Student: The target is a bacterial YbjN domain-containing protein, with this sequence: MEHPPATPEQLDVAEALLVGWLEREQVDNPAVASVERDTTHDRRWYVRLRGEEREFFSALFTLGQRTLSFDSYYLPAPLENHGQFYAHLLRRNRTMYGGSFNIGPEDAIYITGQHPVHTLTEVDLDRMLGSLYAWVEQSFRTALRLGFGSHFTPPPAPDASA

The starting binder is a nanobody: QVQLVESGGGLVQAGGSLRLSCAASGSNFSDYAFGWYRQAPGKQRELVAAIISGDLTFYADSVKGRFTISRGNAKNTVYLQMNSLSVEDTAVYYCAANTLDRELSLLYPSLVAYWGQGTQVTVSS

Folding the sequences together gives this model.
Amino acid sequence: MEHPPATPEQLDVAEALLVGWLEREQVDNPAVASVERDTTHDRRWYVRLRGEEREFFSALFTLGQRTLSFDSYYLPAPLENHGQFYAHLLRRNRTMYGGSFNIGPEDAIYITGQHPVHTLTEVDLDRMLGSLYAWVEQSFRTALRLGFGSHFTPPPAPDASA
Amino acid sequence: QVQLVESGGGLVQAGGSLRLSCAASGSNFSDYAFGWYRQAPGKQRELVAAIISGDLTFYADSVKGRFTISRGNAKNTVYLQMNSLSVEDTAVYYCAANTLDRELSLLYPSLVAYWGQGTQVTVSS
């Protein structure tokens, strides 16, 4: 059953919920490095995240009339092992709720997801952000190795004889 | 918005060495990954080297073993040490930067967010 688009008043309520949650996350969640309002769009926020496997990544949250969505740049198109790289991401998609890895502009990989505005709660916001964080952290090292691994050199190890 | 200014270009004889610098200003240096590109006359701009988080480095095959990218965080500067130069290295060299969440996009010139204005390197025989 399709619900009607949110009224302006319903969007104001959803926006207040989202903004309040973002303010608390920025203070209370060590994975959240910053939150910035996108001043070029009506209801859009940038959330910058810190991870262990992926040092920094970001998500763009957009509050629309029917859904709250996030859009997170993941990696550019792979340089090698294209079949294995894409298979890795497709296998992860199978167990992901409310989001997916996908090919977006310039053949870059994004993680996008959405939740209906009319049922949105703070628990859903916690799940959306936590899921995005987990999906990136669980997938990134393998994706980097598969798609780019032969092209980067780690810094030299310390001299073992010293 | 980061601003990038290259220096250290010039004329050098084949077999010589040159050190390029890229001063970064206007933003927090530690929030960026950096690379060096070059463009020879009549050719497309190509990636030479990149340095991303964790000090992982990339080098084009044509420069491996001869060129070294590094950064001095205290000076907000990225360096390219170029050794054993040949006439094929003659080009305008450009500093490039992306924020860390798009650091691998430095590998693709169309995805580079910030460019310097370039510095000329000319290798004479």

Where do they meet?

Tutor: The binder's CDR3 lies across target strand residues F56, F57, S58 and Y73 and reaches a hydrophobic patch that includes L75, P76, L79, L144 and F148. CDR2 follows the target from H151 to P155. The site also holds charged target residues, including R48, E55 and E106. Numbering is sequential along each chain, with no antibody scheme. All structures are computed, and each change in binding reflects a model's assessment of the interface, with nothing measured.

Student: With the starting design as the incumbent, what does T57Q/R102L do?

Tutor: Predicted binding is weaker. Binder position 57 keeps its backbone hydrogen bond to target T153, and L102 still touches target Y73. Elsewhere, binder L104 loses target F148, and binder L107 loses target L79 and F152, so a looser hydrophobic fit may be the cost.

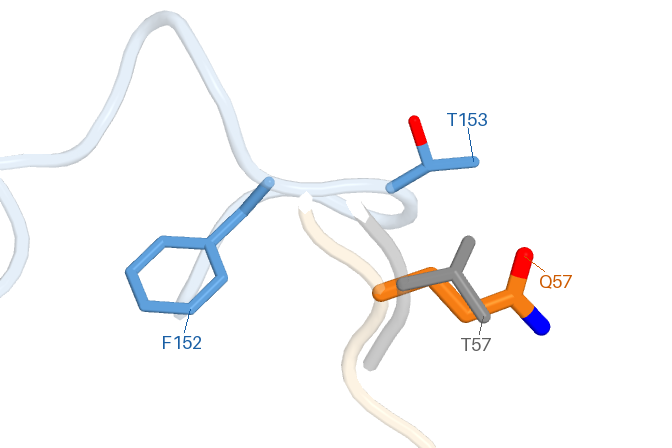
T57Q beside target F152 and T153, with the old side chain gray, the new one orange and target residues blue. The close-ups each come from a single predicted structure, whose polar contacts are dashed; the text counts only contacts that most of the models share.

Student: What about D55G/S110D?

Tutor: Predicted binding is essentially unchanged, so the incumbent stays. Binder position 55 only grazes target T153 and P155 with either residue, and position 110 has no steady partner before or after.

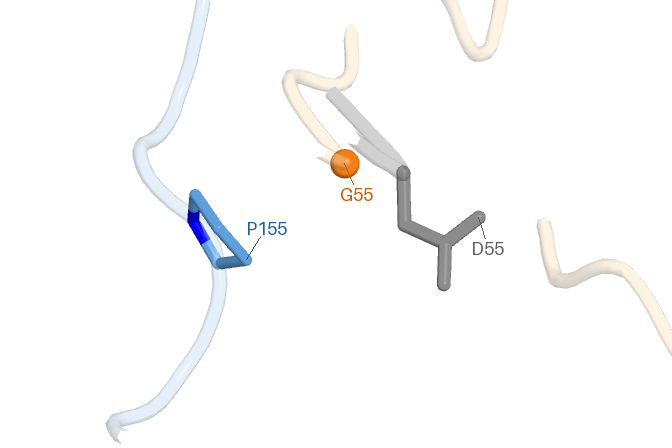
D55G near target P155.

Student: And S53G/R102I?

Tutor: That pair is predicted to diminish binding sharply. Binder position 53 still skims target E55, and I102 still meets target Y73. CDR2 gains hydrogen bonds, but binder L56, L104 and L107 lose target P154, F152 and L79, respectively. Those nonpolar losses may outweigh the gains.

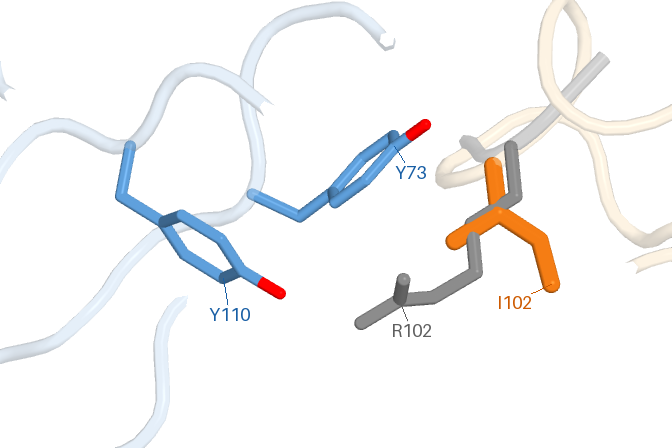
R102I with target Y73 and Y110.

Student: How does S53D/L111V fare?

Tutor: It gives weaker predicted binding. The new aspartate puts negative charge near target E55, which probably repels it. Binder V111 keeps leucine's contact with target E106, but binder L104 and L107 lose target F148 and F152, respectively.

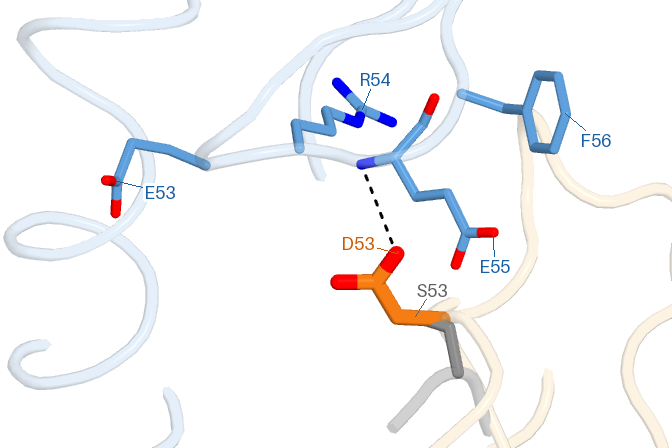
S53D among target E53, R54, E55 and F56.

Student: What happens with F58H/L100K?

Tutor: Predicted binding is stronger, and this variant becomes the incumbent. Histidine keeps a ring against target H151 and F152 while adding a hydrogen bond to the H151 backbone, which a phenylalanine side chain cannot make. Lysine's long carbon stem preserves leucine's contact with target F56, and its charged tip forms a salt bridge with target E55. Binder S53 now hydrogen-bonds to that glutamate too. Both swaps add polar bonds while retaining packing, so either could be responsible.

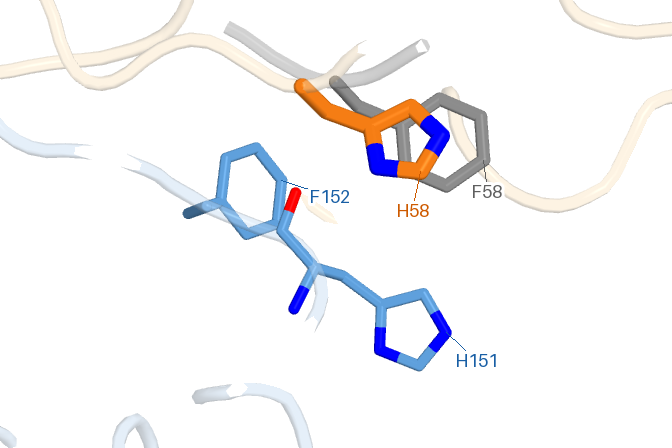
F58H beside target H151 and F152.

Student: From there, what does D55W/D101W do?

Tutor: Predicted binding is far weaker. Binder W55 stays against target P155 and bonds to target E55, but binder S53 loses its own bond there. W101 lies against target R48, F56, F57 and S58, giving up aspartate's hydrogen bonds with target R54 and S58. Bulk seems a poor substitute for those bonds.

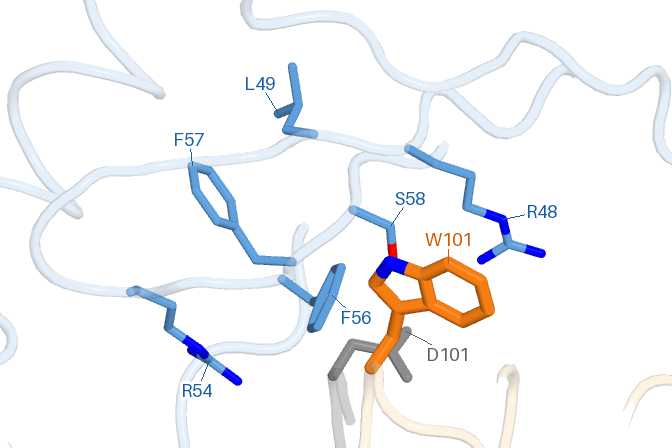
D101W with target R48, R54, F56, F57 and S58.

Student: And D101E/L104Y?

Tutor: This variant is predicted to boost binding and takes over as the incumbent. Glutamate reaches one carbon farther than aspartate. It gives up the bond to target S58, keeps the backbone bond with target R54, and gains a salt bridge to target R48 and a hydrogen bond to target Y46. Binder D31 also settles against that arginine. Y104 touches the same hydrophobic target residues as leucine did. The new charge pair is a plausible explanation, though the swaps arrive together.

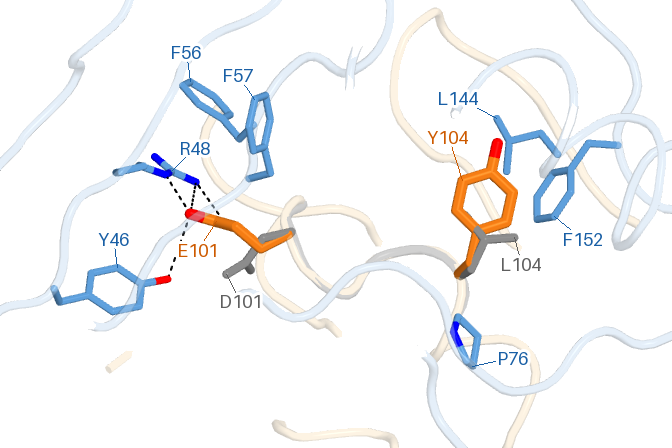
D101E/L104Y with target Y46, R48, F56, F57, P76, L144 and F152.

Student: What comes of D31R/L107H?

Tutor: Predicted binding is weaker. Binder D31 has a salt bridge with target R48, and arginine replaces it with a likely repulsion between positive charges. H107 keeps target L79 and F152 but trades target F148 for H151, bringing a polar ring into largely nonpolar surroundings.

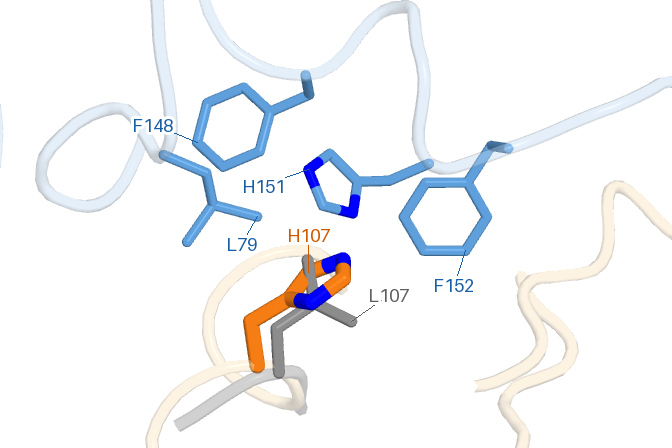
L107H among target L79, F148, H151 and F152.

Student: How about S53R/K100R?

Tutor: These swaps are predicted to diminish binding. Binder R100 retains the salt bridge with target E55 and the contact with target F56, but fits less closely against the glutamate. R53 loses serine's hydrogen bond to that same residue. Positive charge alone appears insufficient without the right geometry.

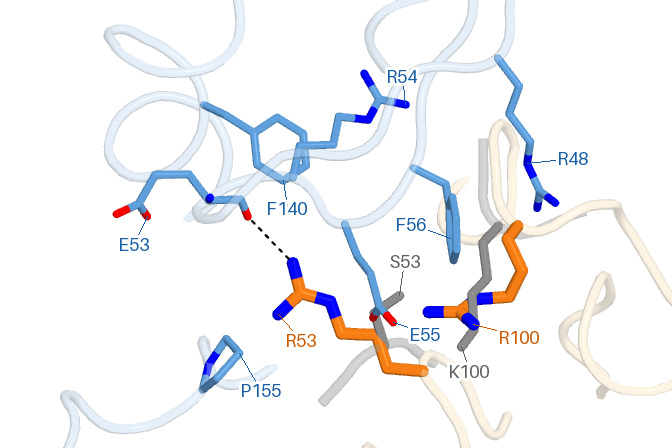
S53R/K100R with target residues including E53, R54, E55 and F56.

Student: What does E101L/L111R give?

Tutor: Much weaker predicted binding. Leucine stays against target F56 and F57 but loses glutamate's bonds with target Y46, R48 and R54. Binder D31 loses its salt bridge to target R48 as well. R111 gains a salt bridge with target E106, apparently too little to compensate.

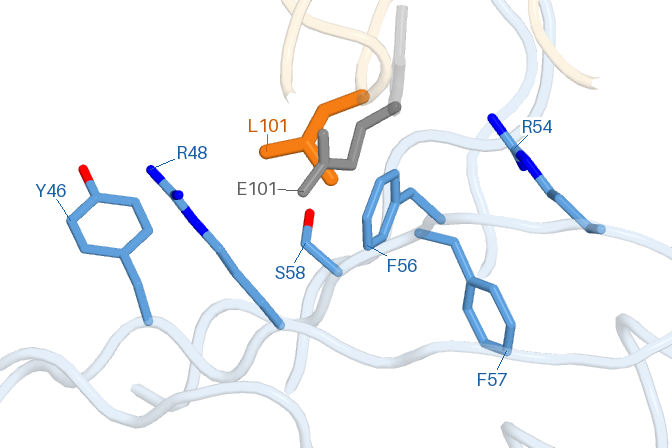
E101L with target Y46, R48, R54, F56, F57 and S58.

Student: And S53K/S105Y?

Tutor: The pair is predicted to diminish binding greatly. Binder K53 leaves target E55 and bonds to the backbone of target E53. Y105 exchanges serine's hydrogen bond to target Y73 for packing against target Y73, P76 and A108. Binder E101 loses target Y46, and binder Y104 loses target F148. The small serines may allow a fit that large side chains disturb.

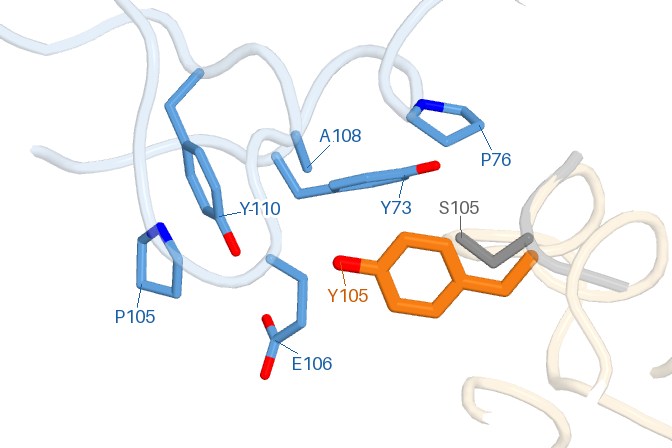
S105Y near target Y73, P76 and A108.

Student: What is the effect of K100L/L111Y?

Tutor: Predicted binding is far weaker. Leucine still touches target F56 but cannot form lysine's salt bridge with target E55. Binder Y111 adds contact with target P76 and a hydrogen bond to the backbone of target E106, while binder D31 sits less snugly against target R48. Added contacts do not guarantee a better interface.

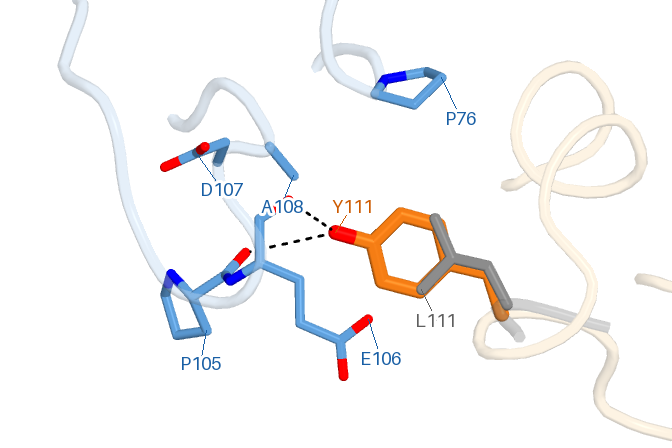
L111Y beside target P76 and P105 through A108.

Student: What if the pair is K100L/E101D?

Tutor: Predicted binding is weaker. Both positions revert to their starting residues, losing their salt bridges to target E55 and R48. Binder D101 regains target S58, but binder S53 loses its bond to target E55. Since H58 and Y104 remain in the binder, this supports a contribution from K100, E101 or both.

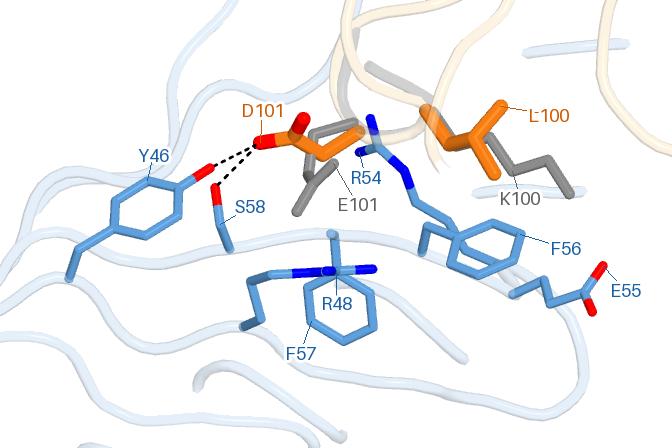
K100L/E101D with target Y46, R48 and R54 through S58.

Student: How does S53N/L56F compare?

Tutor: It is predicted to diminish binding. Asparagine keeps serine's hydrogen bond to target E55, and the new phenylalanine adds target T153 and P155 to leucine's contacts with target F152 and P154. The contacts do not explain this result.

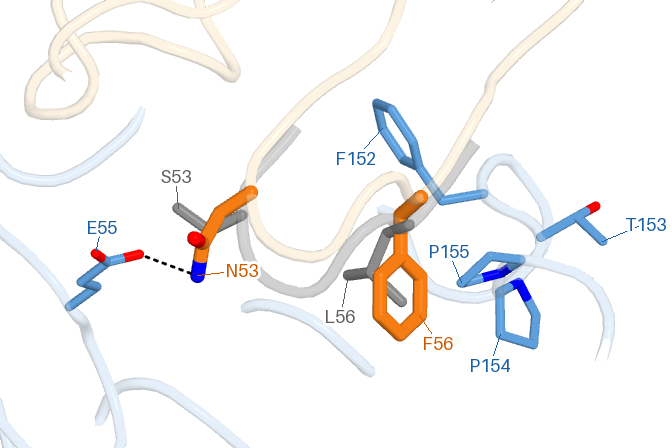
S53N/L56F with target E55 and F152 through P155.

Student: And K100L/L107A?

Tutor: Predicted binding comes out weaker. The salt bridge to target E55 disappears, along with binder S53's hydrogen bond to it. Alanine still touches target L79 but falls short of target F148 and F152, which leucine reaches. Either the polar or the hydrophobic loss could matter.

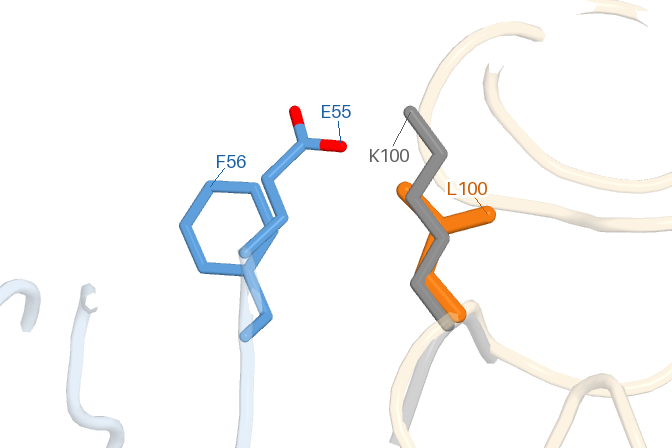
K100L beside target E55 and F56.

Student: What about D31N/R102T?

Tutor: This variant has weaker predicted binding. Asparagine turns the salt bridge with target R48 into a hydrogen bond from a neutral partner. Binder T102 still meets target Y73, while binder E101 loses target Y46. The missing negative charge may matter, but every variant replacing binder R102 also fares worse.

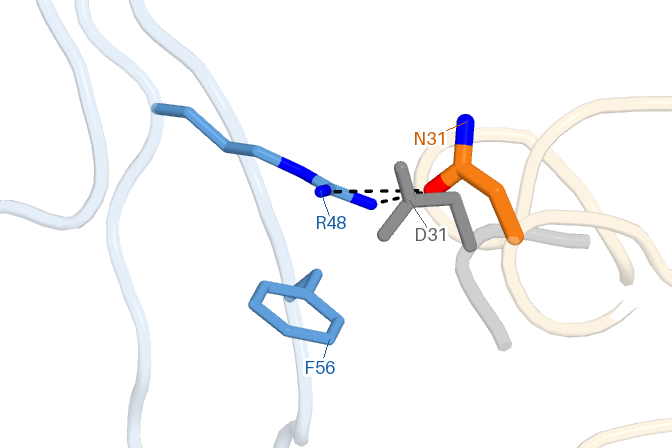
D31N near target R48 and F56.

Student: What does T57Y/E101Q do?

Tutor: It is predicted to diminish binding. Binder Y57 keeps the backbone bond to target T153. Glutamine, close to glutamate in shape, retains the bonds with target Y46 and R54 but loses the salt bridge to target R48. That suggests charge matters at position 101, although binder S53, L56 and Y104 also lose contacts.

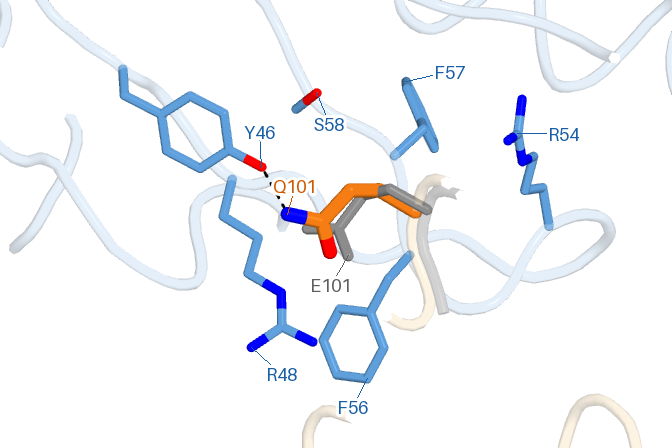
E101Q with target Y46, R48, R54, F56, F57 and S58.

Student: And I52V/L107M?

Tutor: Predicted binding is stronger, making this the incumbent. Valine keeps isoleucine's contact with target F152. Methionine holds target L79 and F152 while exchanging target F148 for H151, and binder Y108 gains a hydrogen bond to the backbone of target P78. Histidine at 107 has the same partners in a losing variant, so methionine's flexible, nonpolar chain may fit better, though neither swap is tested alone.

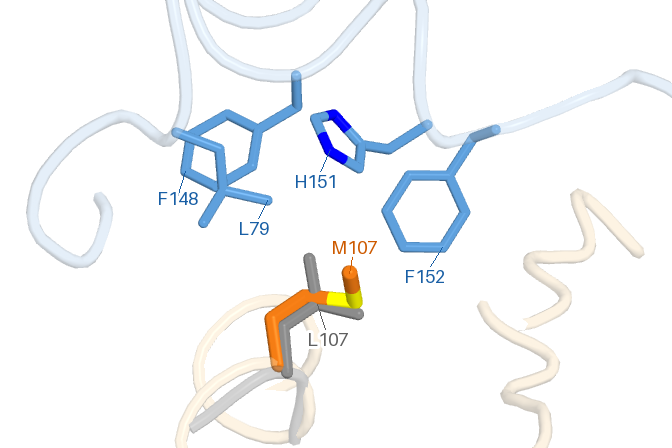
L107M among target L79, F148, H151 and F152.

Student: Which design is best overall?

Tutor: This incumbent, carrying I52V/F58H/L100K/D101E/L104Y/L107M, with far stronger predicted binding than the start and a confidently modelled interface. Its sequence is: QVQLVESGGGLVQAGGSLRLSCAASGSNFSDYAFGWYRQAPGKQRELVAAIVSGDLTHYADSVKGRFTISRGNAKNTVYLQMNSLSVEDTAVYYCAANTKEREYSLMYPSLVAYWGQGTQVTVSS

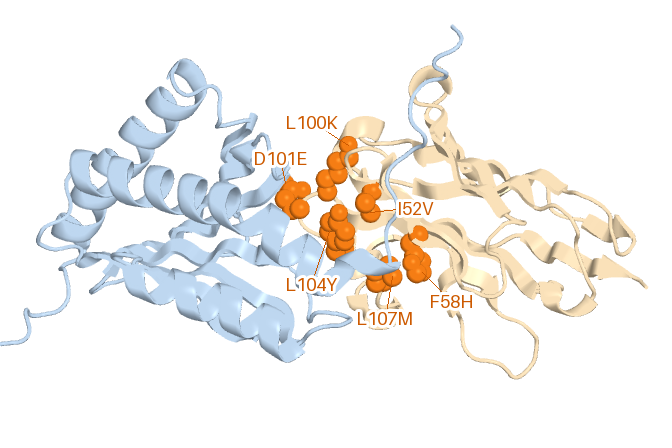
The final complex, with the target pale blue, the binder pale orange and side chains that differ from the start as orange spheres.

Student: So what does this target want from a binder?

Tutor: The predictions favor complementary charges with suitable reach: binder D31 and E101 against target R48, and binder K100 against target E55, supported by a small hydrogen-bonding serine at binder position 53.

On the hydrophobic patch, they favor aromatic or nonpolar side chains at binder positions 104, 107 and 108. Binder V52, L56 and H58 gather around target F152, while binder T57, H58 and Y108 hydrogen-bond to the target's backbone. Binder R102 and S105 beside target Y73, and binder L111 beside target E106, look worth keeping.

Because the swaps come in pairs, these preferences are inferences. The predictions argue against placing like charges near target R48 or E55, removing their salt bridges, trading hydrogen bonds for bulk at binder position 101 or 105, and trimming position 107 until it no longer reaches target F152.